# Side-chain changes in a minibinder against a bacterial cupin protein

The target was a bacterial (S)-ureidoglycine aminohydrolase cupin domain-containing protein: MNPVPLHRESVVPQTSRPDPSRLVAGDPVHTTWNVEERGALFAGIWQSTPGKWRVAYDEWEYVHILSGHSVLTDDQGSETVLKTGDRWIIRPGFSGTWEVIETTVKDYVILA

The starting design was a 67-residue minibinder: QKLRPVIITEEELSKIDFSRYHIVNLKNGKTFYVDDEGIVYAVNQTISEEDLERLRRIVEMLDRINR

The site had two parts. The binder's second strand ran along target residues V12 to S16, with backbone hydrogen bonds between binder I23 and target T15, while nearby loops reached target R17 and P20. The binder's second helix and tail lay across a sheet surface that included target Q14, T32, N34, F42, W46, Y108 and I110.

However plausible they look, all structures and binding effects here were computed, not measured. Each trial modified the working design, meaning the best one up to that point, and was compared with it.

## Trial 1: S48T

S48T scored about level with the starting design and was not kept. Threonine added a methyl group to this binder loop, but neither residue made a consistent contact with the target.

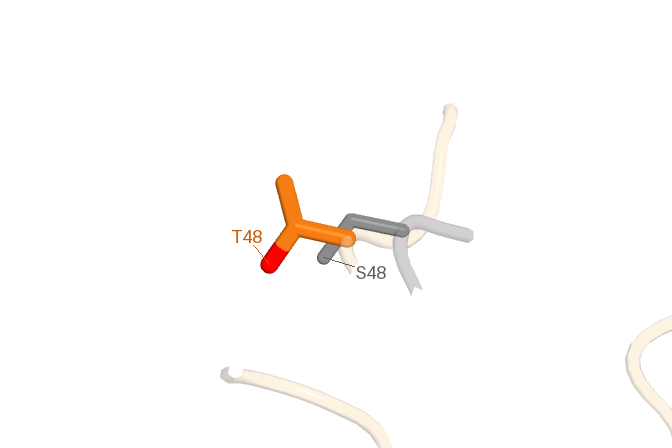
S48T is shown with the old side chain gray and the new one orange; target residues, blue in close-ups, are too distant to appear here. These views use one predicted model apiece and draw its polar contacts as dashes; some don't hold up in repeat predictions, and the text doesn't count them.

## Trial 2: T46S

With T46S, predicted affinity hardly moved, so threonine stayed. This loop position also lacked lasting target contacts, with or without its methyl group.

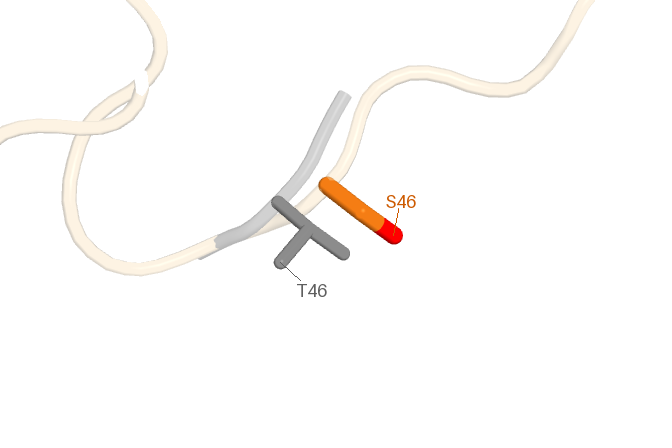
T46S is shown with no target residue near enough to draw.

## Trial 3: R64A

R64A left predicted affinity about where it was and was not adopted. Arginine in the second helix had rested against target F42, and alanine still did. The long, charged side chain apparently added little at this stage.

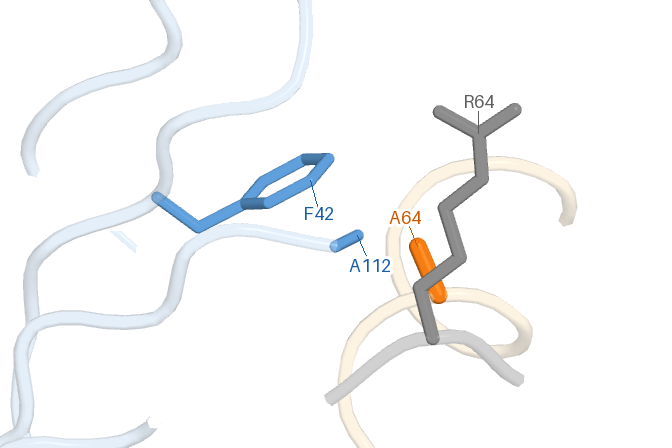
R64A is shown with target F42 and A112.

## Trial 4: I58R

I58R scored far below the working design. Isoleucine in the second helix had packed against target Q14, whereas the arginine variant could not be placed reliably on the target. A long, charged residue may have fitted poorly where a compact hydrophobic one had sat.

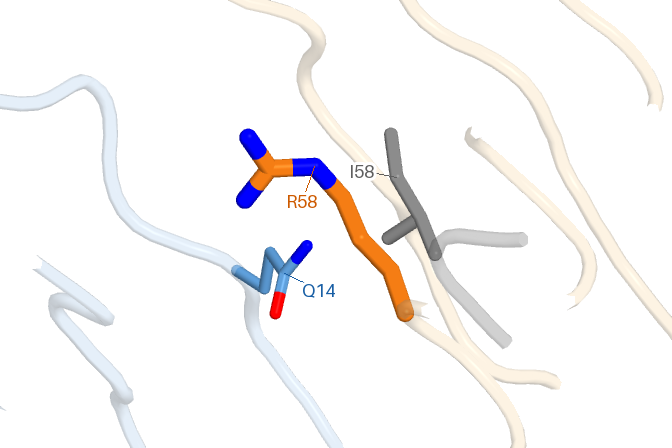
I58R is shown beside target Q14.

## Trial 5: L62F

Predicted affinity fell with L62F. Leucine, one helical turn beyond binder I58, had fitted against target Q14 and T32. Phenylalanine preserved the hydrophobic character, so its larger, rigid ring may have been the problem, although the modelled complex was too uncertain to show this.

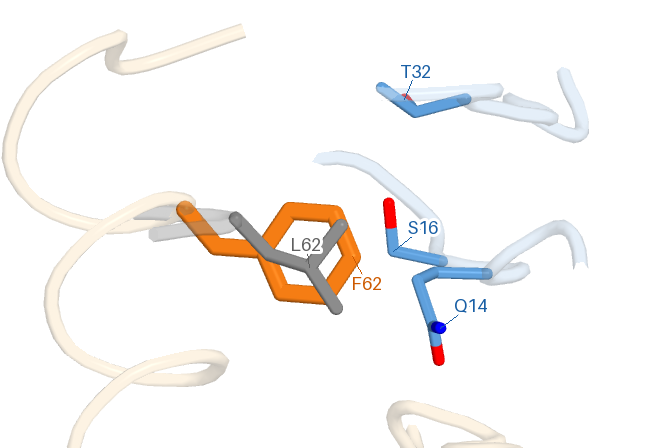
L62F is shown with target Q14, S16 and T32.

## Trial 6: I58Y

I58Y made predicted affinity fall sharply. No dependable binding arrangement emerged to show what replaced isoleucine's contact with target Q14. Since arginine and tyrosine both fared badly, size or shape seemed a likelier constraint than charge alone.

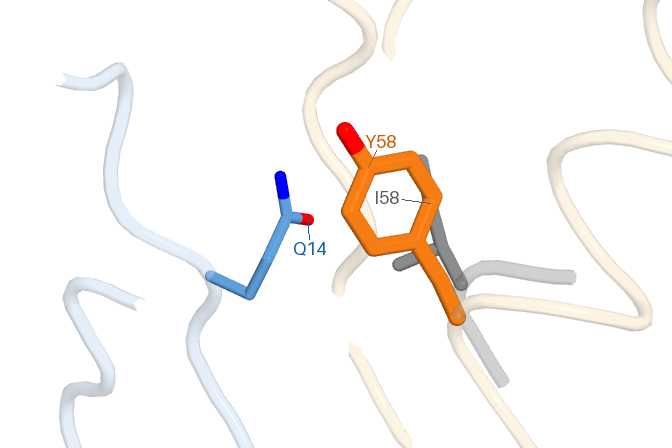
I58Y is shown beside target Q14.

## Trial 7: D36F and L62Q

Together, D36F and L62Q scored below the working design, which was still the starting sequence. The loop aspartate had touched target P20, and the helix leucine had met target Q14 and T32; the new residues' placement was uncertain. Added bulk in the loop or added polarity in the helix could have been responsible, and the trial did not separate them.

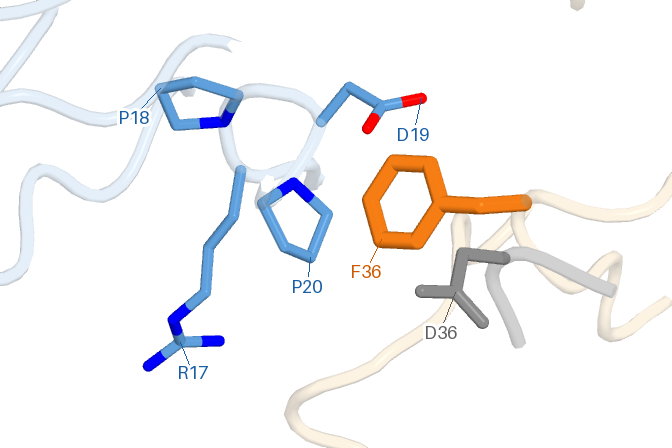
D36F is shown with target R17, P18, D19 and P20.

## Trial 8: R20G

Predicted affinity rose with R20G, which entered the working design. Arginine, in the loop before the second strand, had only grazed target R17. Glycine lightly brushed target R17 through P20, and neighbouring binder Y21 gained a backbone-to-backbone hydrogen bond with target R17. Glycine allows backbone angles that other residues disfavor, so it may have let the strand pairing extend.

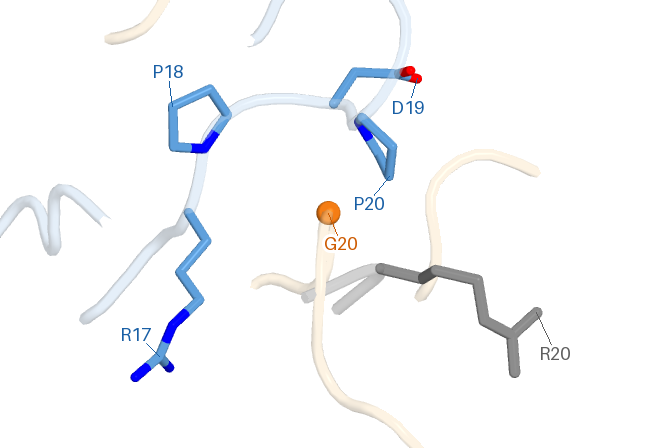
R20G is shown with target R17 through P20, with the old binder superimposed on the new pose.

## Trial 9: V24S

V24S scored far below the new working design. Valine in the second strand had made only marginal contact with target Q14, and the serine variant had no reliable placement, so direct contacts did not explain the size of the drop. Valine favors strands and may have supported the binder's own fold.

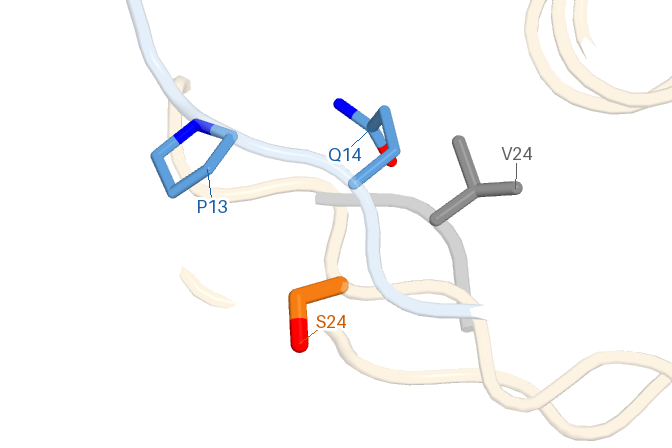
V24S is shown with target P13 and Q14.

## Trial 10: N66I

With N66I, predicted affinity fell. Just past the second helix, asparagine had hydrogen-bonded to target H30 and W46. Isoleucine retained the packing against H30, but its hydrocarbon side chain could form neither bond, which probably accounted for the loss.

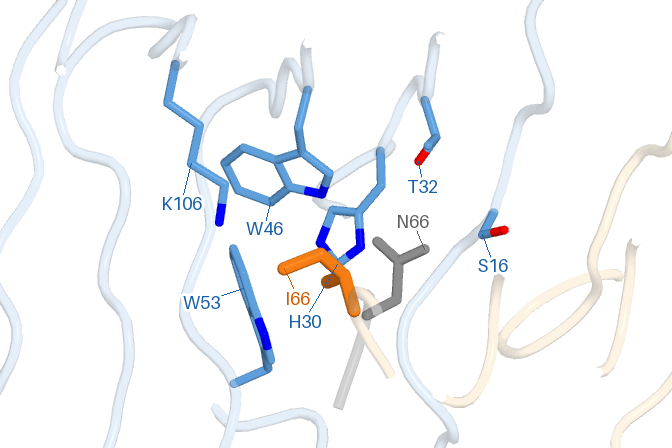
N66I is shown with target residues including S16, H30, T32 and W46.

## Trial 11: I65Y

The I65Y variant scored below the working design. This helix isoleucine had nestled against target T32, Y108 and I110, and tyrosine traded the T32 contact for one with target W46. Binder M61 picked up T32, but binder N66 lost its hydrogen bond to W46. The larger ring may have disturbed its neighbour's polar interaction.

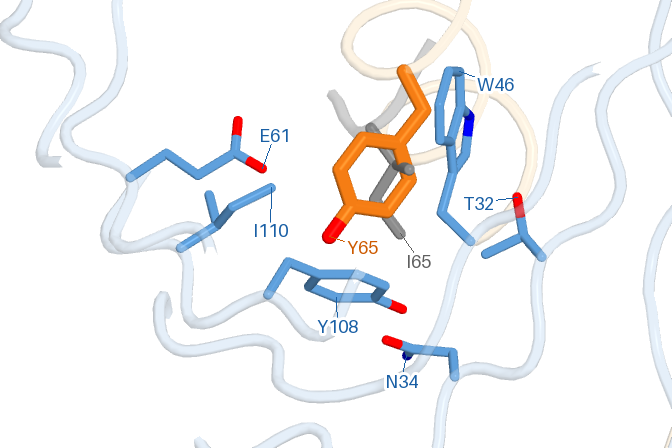
I65Y is shown with target residues including T32, W46, Y108 and I110.

## Trial 12: Y21I

Y21I scored above the working design and was carried forward alongside R20G. Both residues made the same backbone hydrogen bond from the second strand to target R17, while binder R64 lost contact with target A112. Those contacts did not explain the gain, though isoleucine's preference for strands may have contributed.

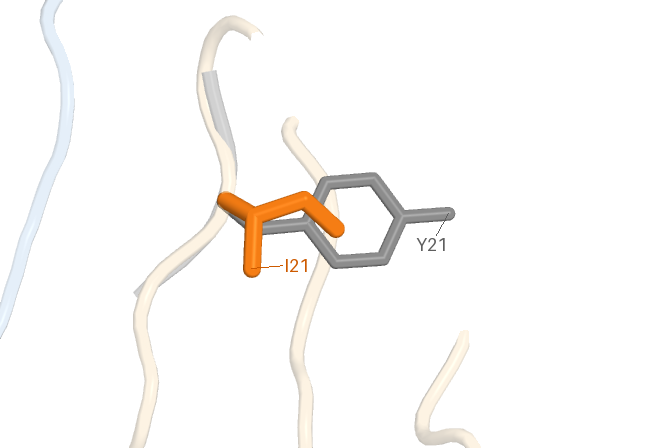
Y21I is shown with no target residue within drawing range.

## Trial 13: N66D

N66D made no appreciable difference to predicted affinity, and asparagine stayed. In the working design it had hydrogen-bonded to target H30, T32 and W46, and aspartate kept the bonds to H30 and W46. Set beside N66I, this suggested that the position needed a small hydrogen-bonding side chain and could tolerate a negative charge.

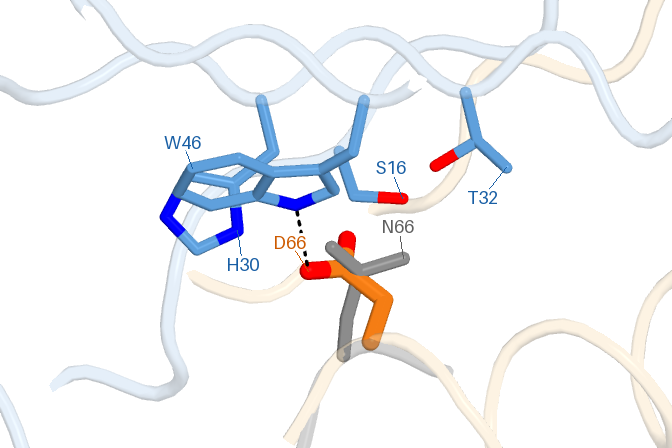
N66D is shown with target S16, H30, T32 and W46.

## Trial 14: D36S

After D36S, predicted affinity rose, and the change was kept. The binder's loop aspartate had been sitting near target D19, putting two negative charges together. Serine hydrogen-bonded to D19 instead, so the likely benefit was the exchange of a repulsion for a favorable polar contact.

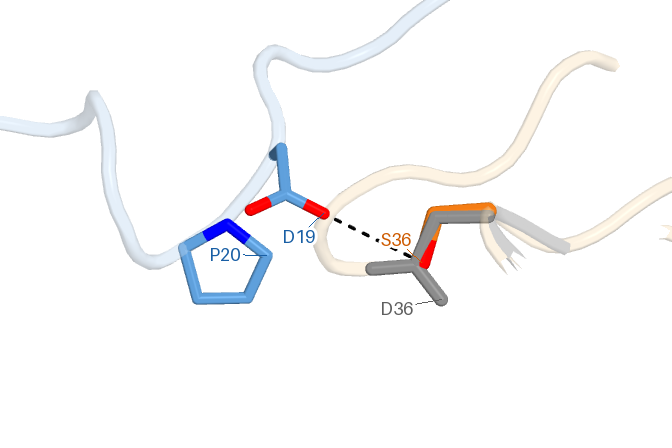
D36S is shown with target D19 and P20.

## Trial 15: R64K and R67E

The pair R64K and R67E scored roughly even with the working design and was set aside. At binder position 64, lysine touched target E59 and A112, where arginine had touched F42 and A112. At the binder's last position, glutamate gave up a salt bridge to target E59 and sat near the like charges of target D58 and E59. That looked unfavorable, and the contacts did not explain why the pair was tolerated.

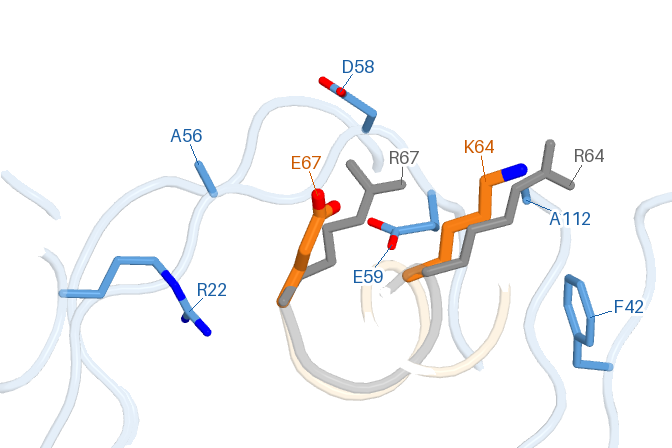
R64K and R67E are shown with target residues including F42, D58, E59 and A112.

## Trial 16: R67K

Predicted affinity held about steady with R67K, so arginine remained. Lysine still lay against target E59 but did not form the salt bridge. As in the previous trial, that bridge seemed dispensable, perhaps because chain ends tend to be mobile and exposed to water.

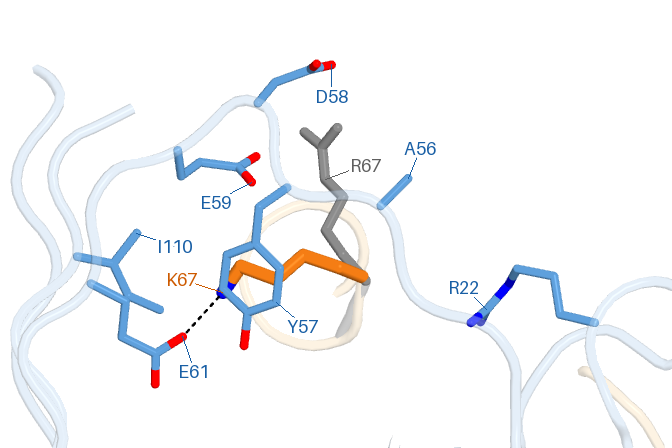
R67K is shown with target residues including R22, Y57, E59 and E61.

## Trial 17: S19P and I21Y

S19P combined with I21Y scored above the working design, and both were kept. The loop serine had touched target P20, whereas proline had no persistent target contact. The restored tyrosine kept the backbone bond to target R17 and also lay against R17, P18 and D19. Binder F18 gained packing with target R17 and P20, although binder G20 lost a backbone hydrogen bond to target P18.

Proline restricts the backbone and may have shaped the loop so that both aromatic residues could reach the target. That would fit tyrosine having scored below isoleucine in an earlier background, but neither change was tested alone in this one.

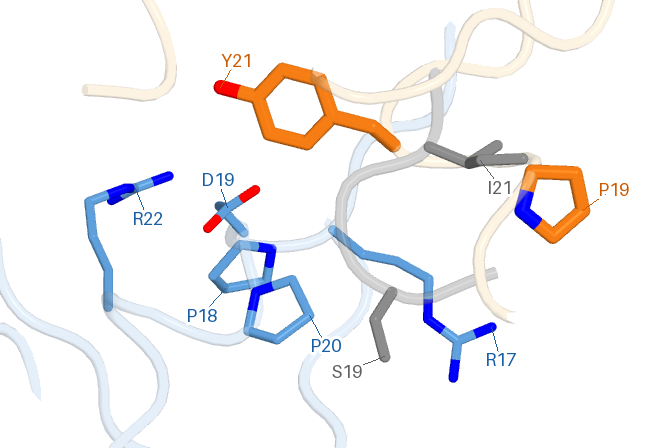
S19P and I21Y are shown with target R17, P18, D19, P20 and R22.

## The final design

The best design came from trial 17 and scored far above the start, with a confidently predicted interface. It differed by S19P, R20G and D36S, since position 21 had returned to tyrosine.

Its sequence was: QKLRPVIITEEELSKIDFPGYHIVNLKNGKTFYVDSEGIVYAVNQTISEEDLERLRRIVEMLDRINR

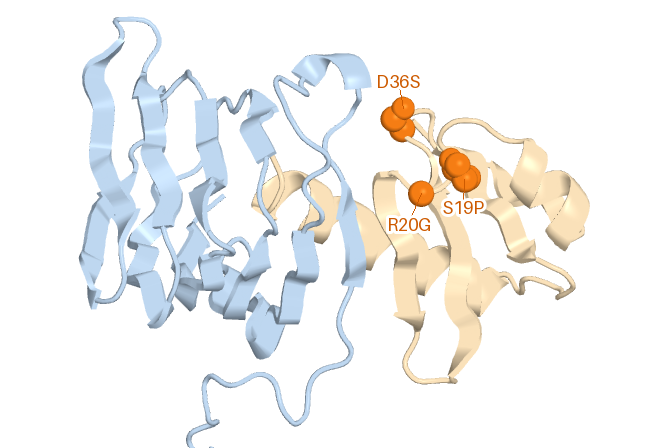
The final complex is shown with the target pale blue, the binder pale orange and the changes S19P, R20G and D36S as orange spheres.

## What this target wants from a binder

The predictions favored a binder strand paired along target P13 to R17, using the backbones of binder Y21 and I23 and further hydrogen bonds from binder H22 and N25. Leading into that strand, they favored glycine at position 20 and proline at 19 together with tyrosine at 21, with binder F18 packed against the target loop. Opposite target D19, a small, neutral hydrogen-bonding residue at position 36 did better than an acidic one.

On the helix, the predictions favored branched aliphatic side chains: binder I58 and L62 against target Q14, and binder I65 against target T32, Y108 and I110. Binder M61 covered target N34 and F42 but was never varied. Position 66 suited asparagine or aspartate, which could hydrogen-bond to target W46 and nearby residues.

The changes to avoid were aromatic rings at binder positions 58, 62 and 65, arginine at 58, isoleucine at 66, and serine in place of V24, despite that valine's slight contact with the target. Positions 46, 48, 64 and 67 tolerated the changes tried, with no clear gain in predicted affinity.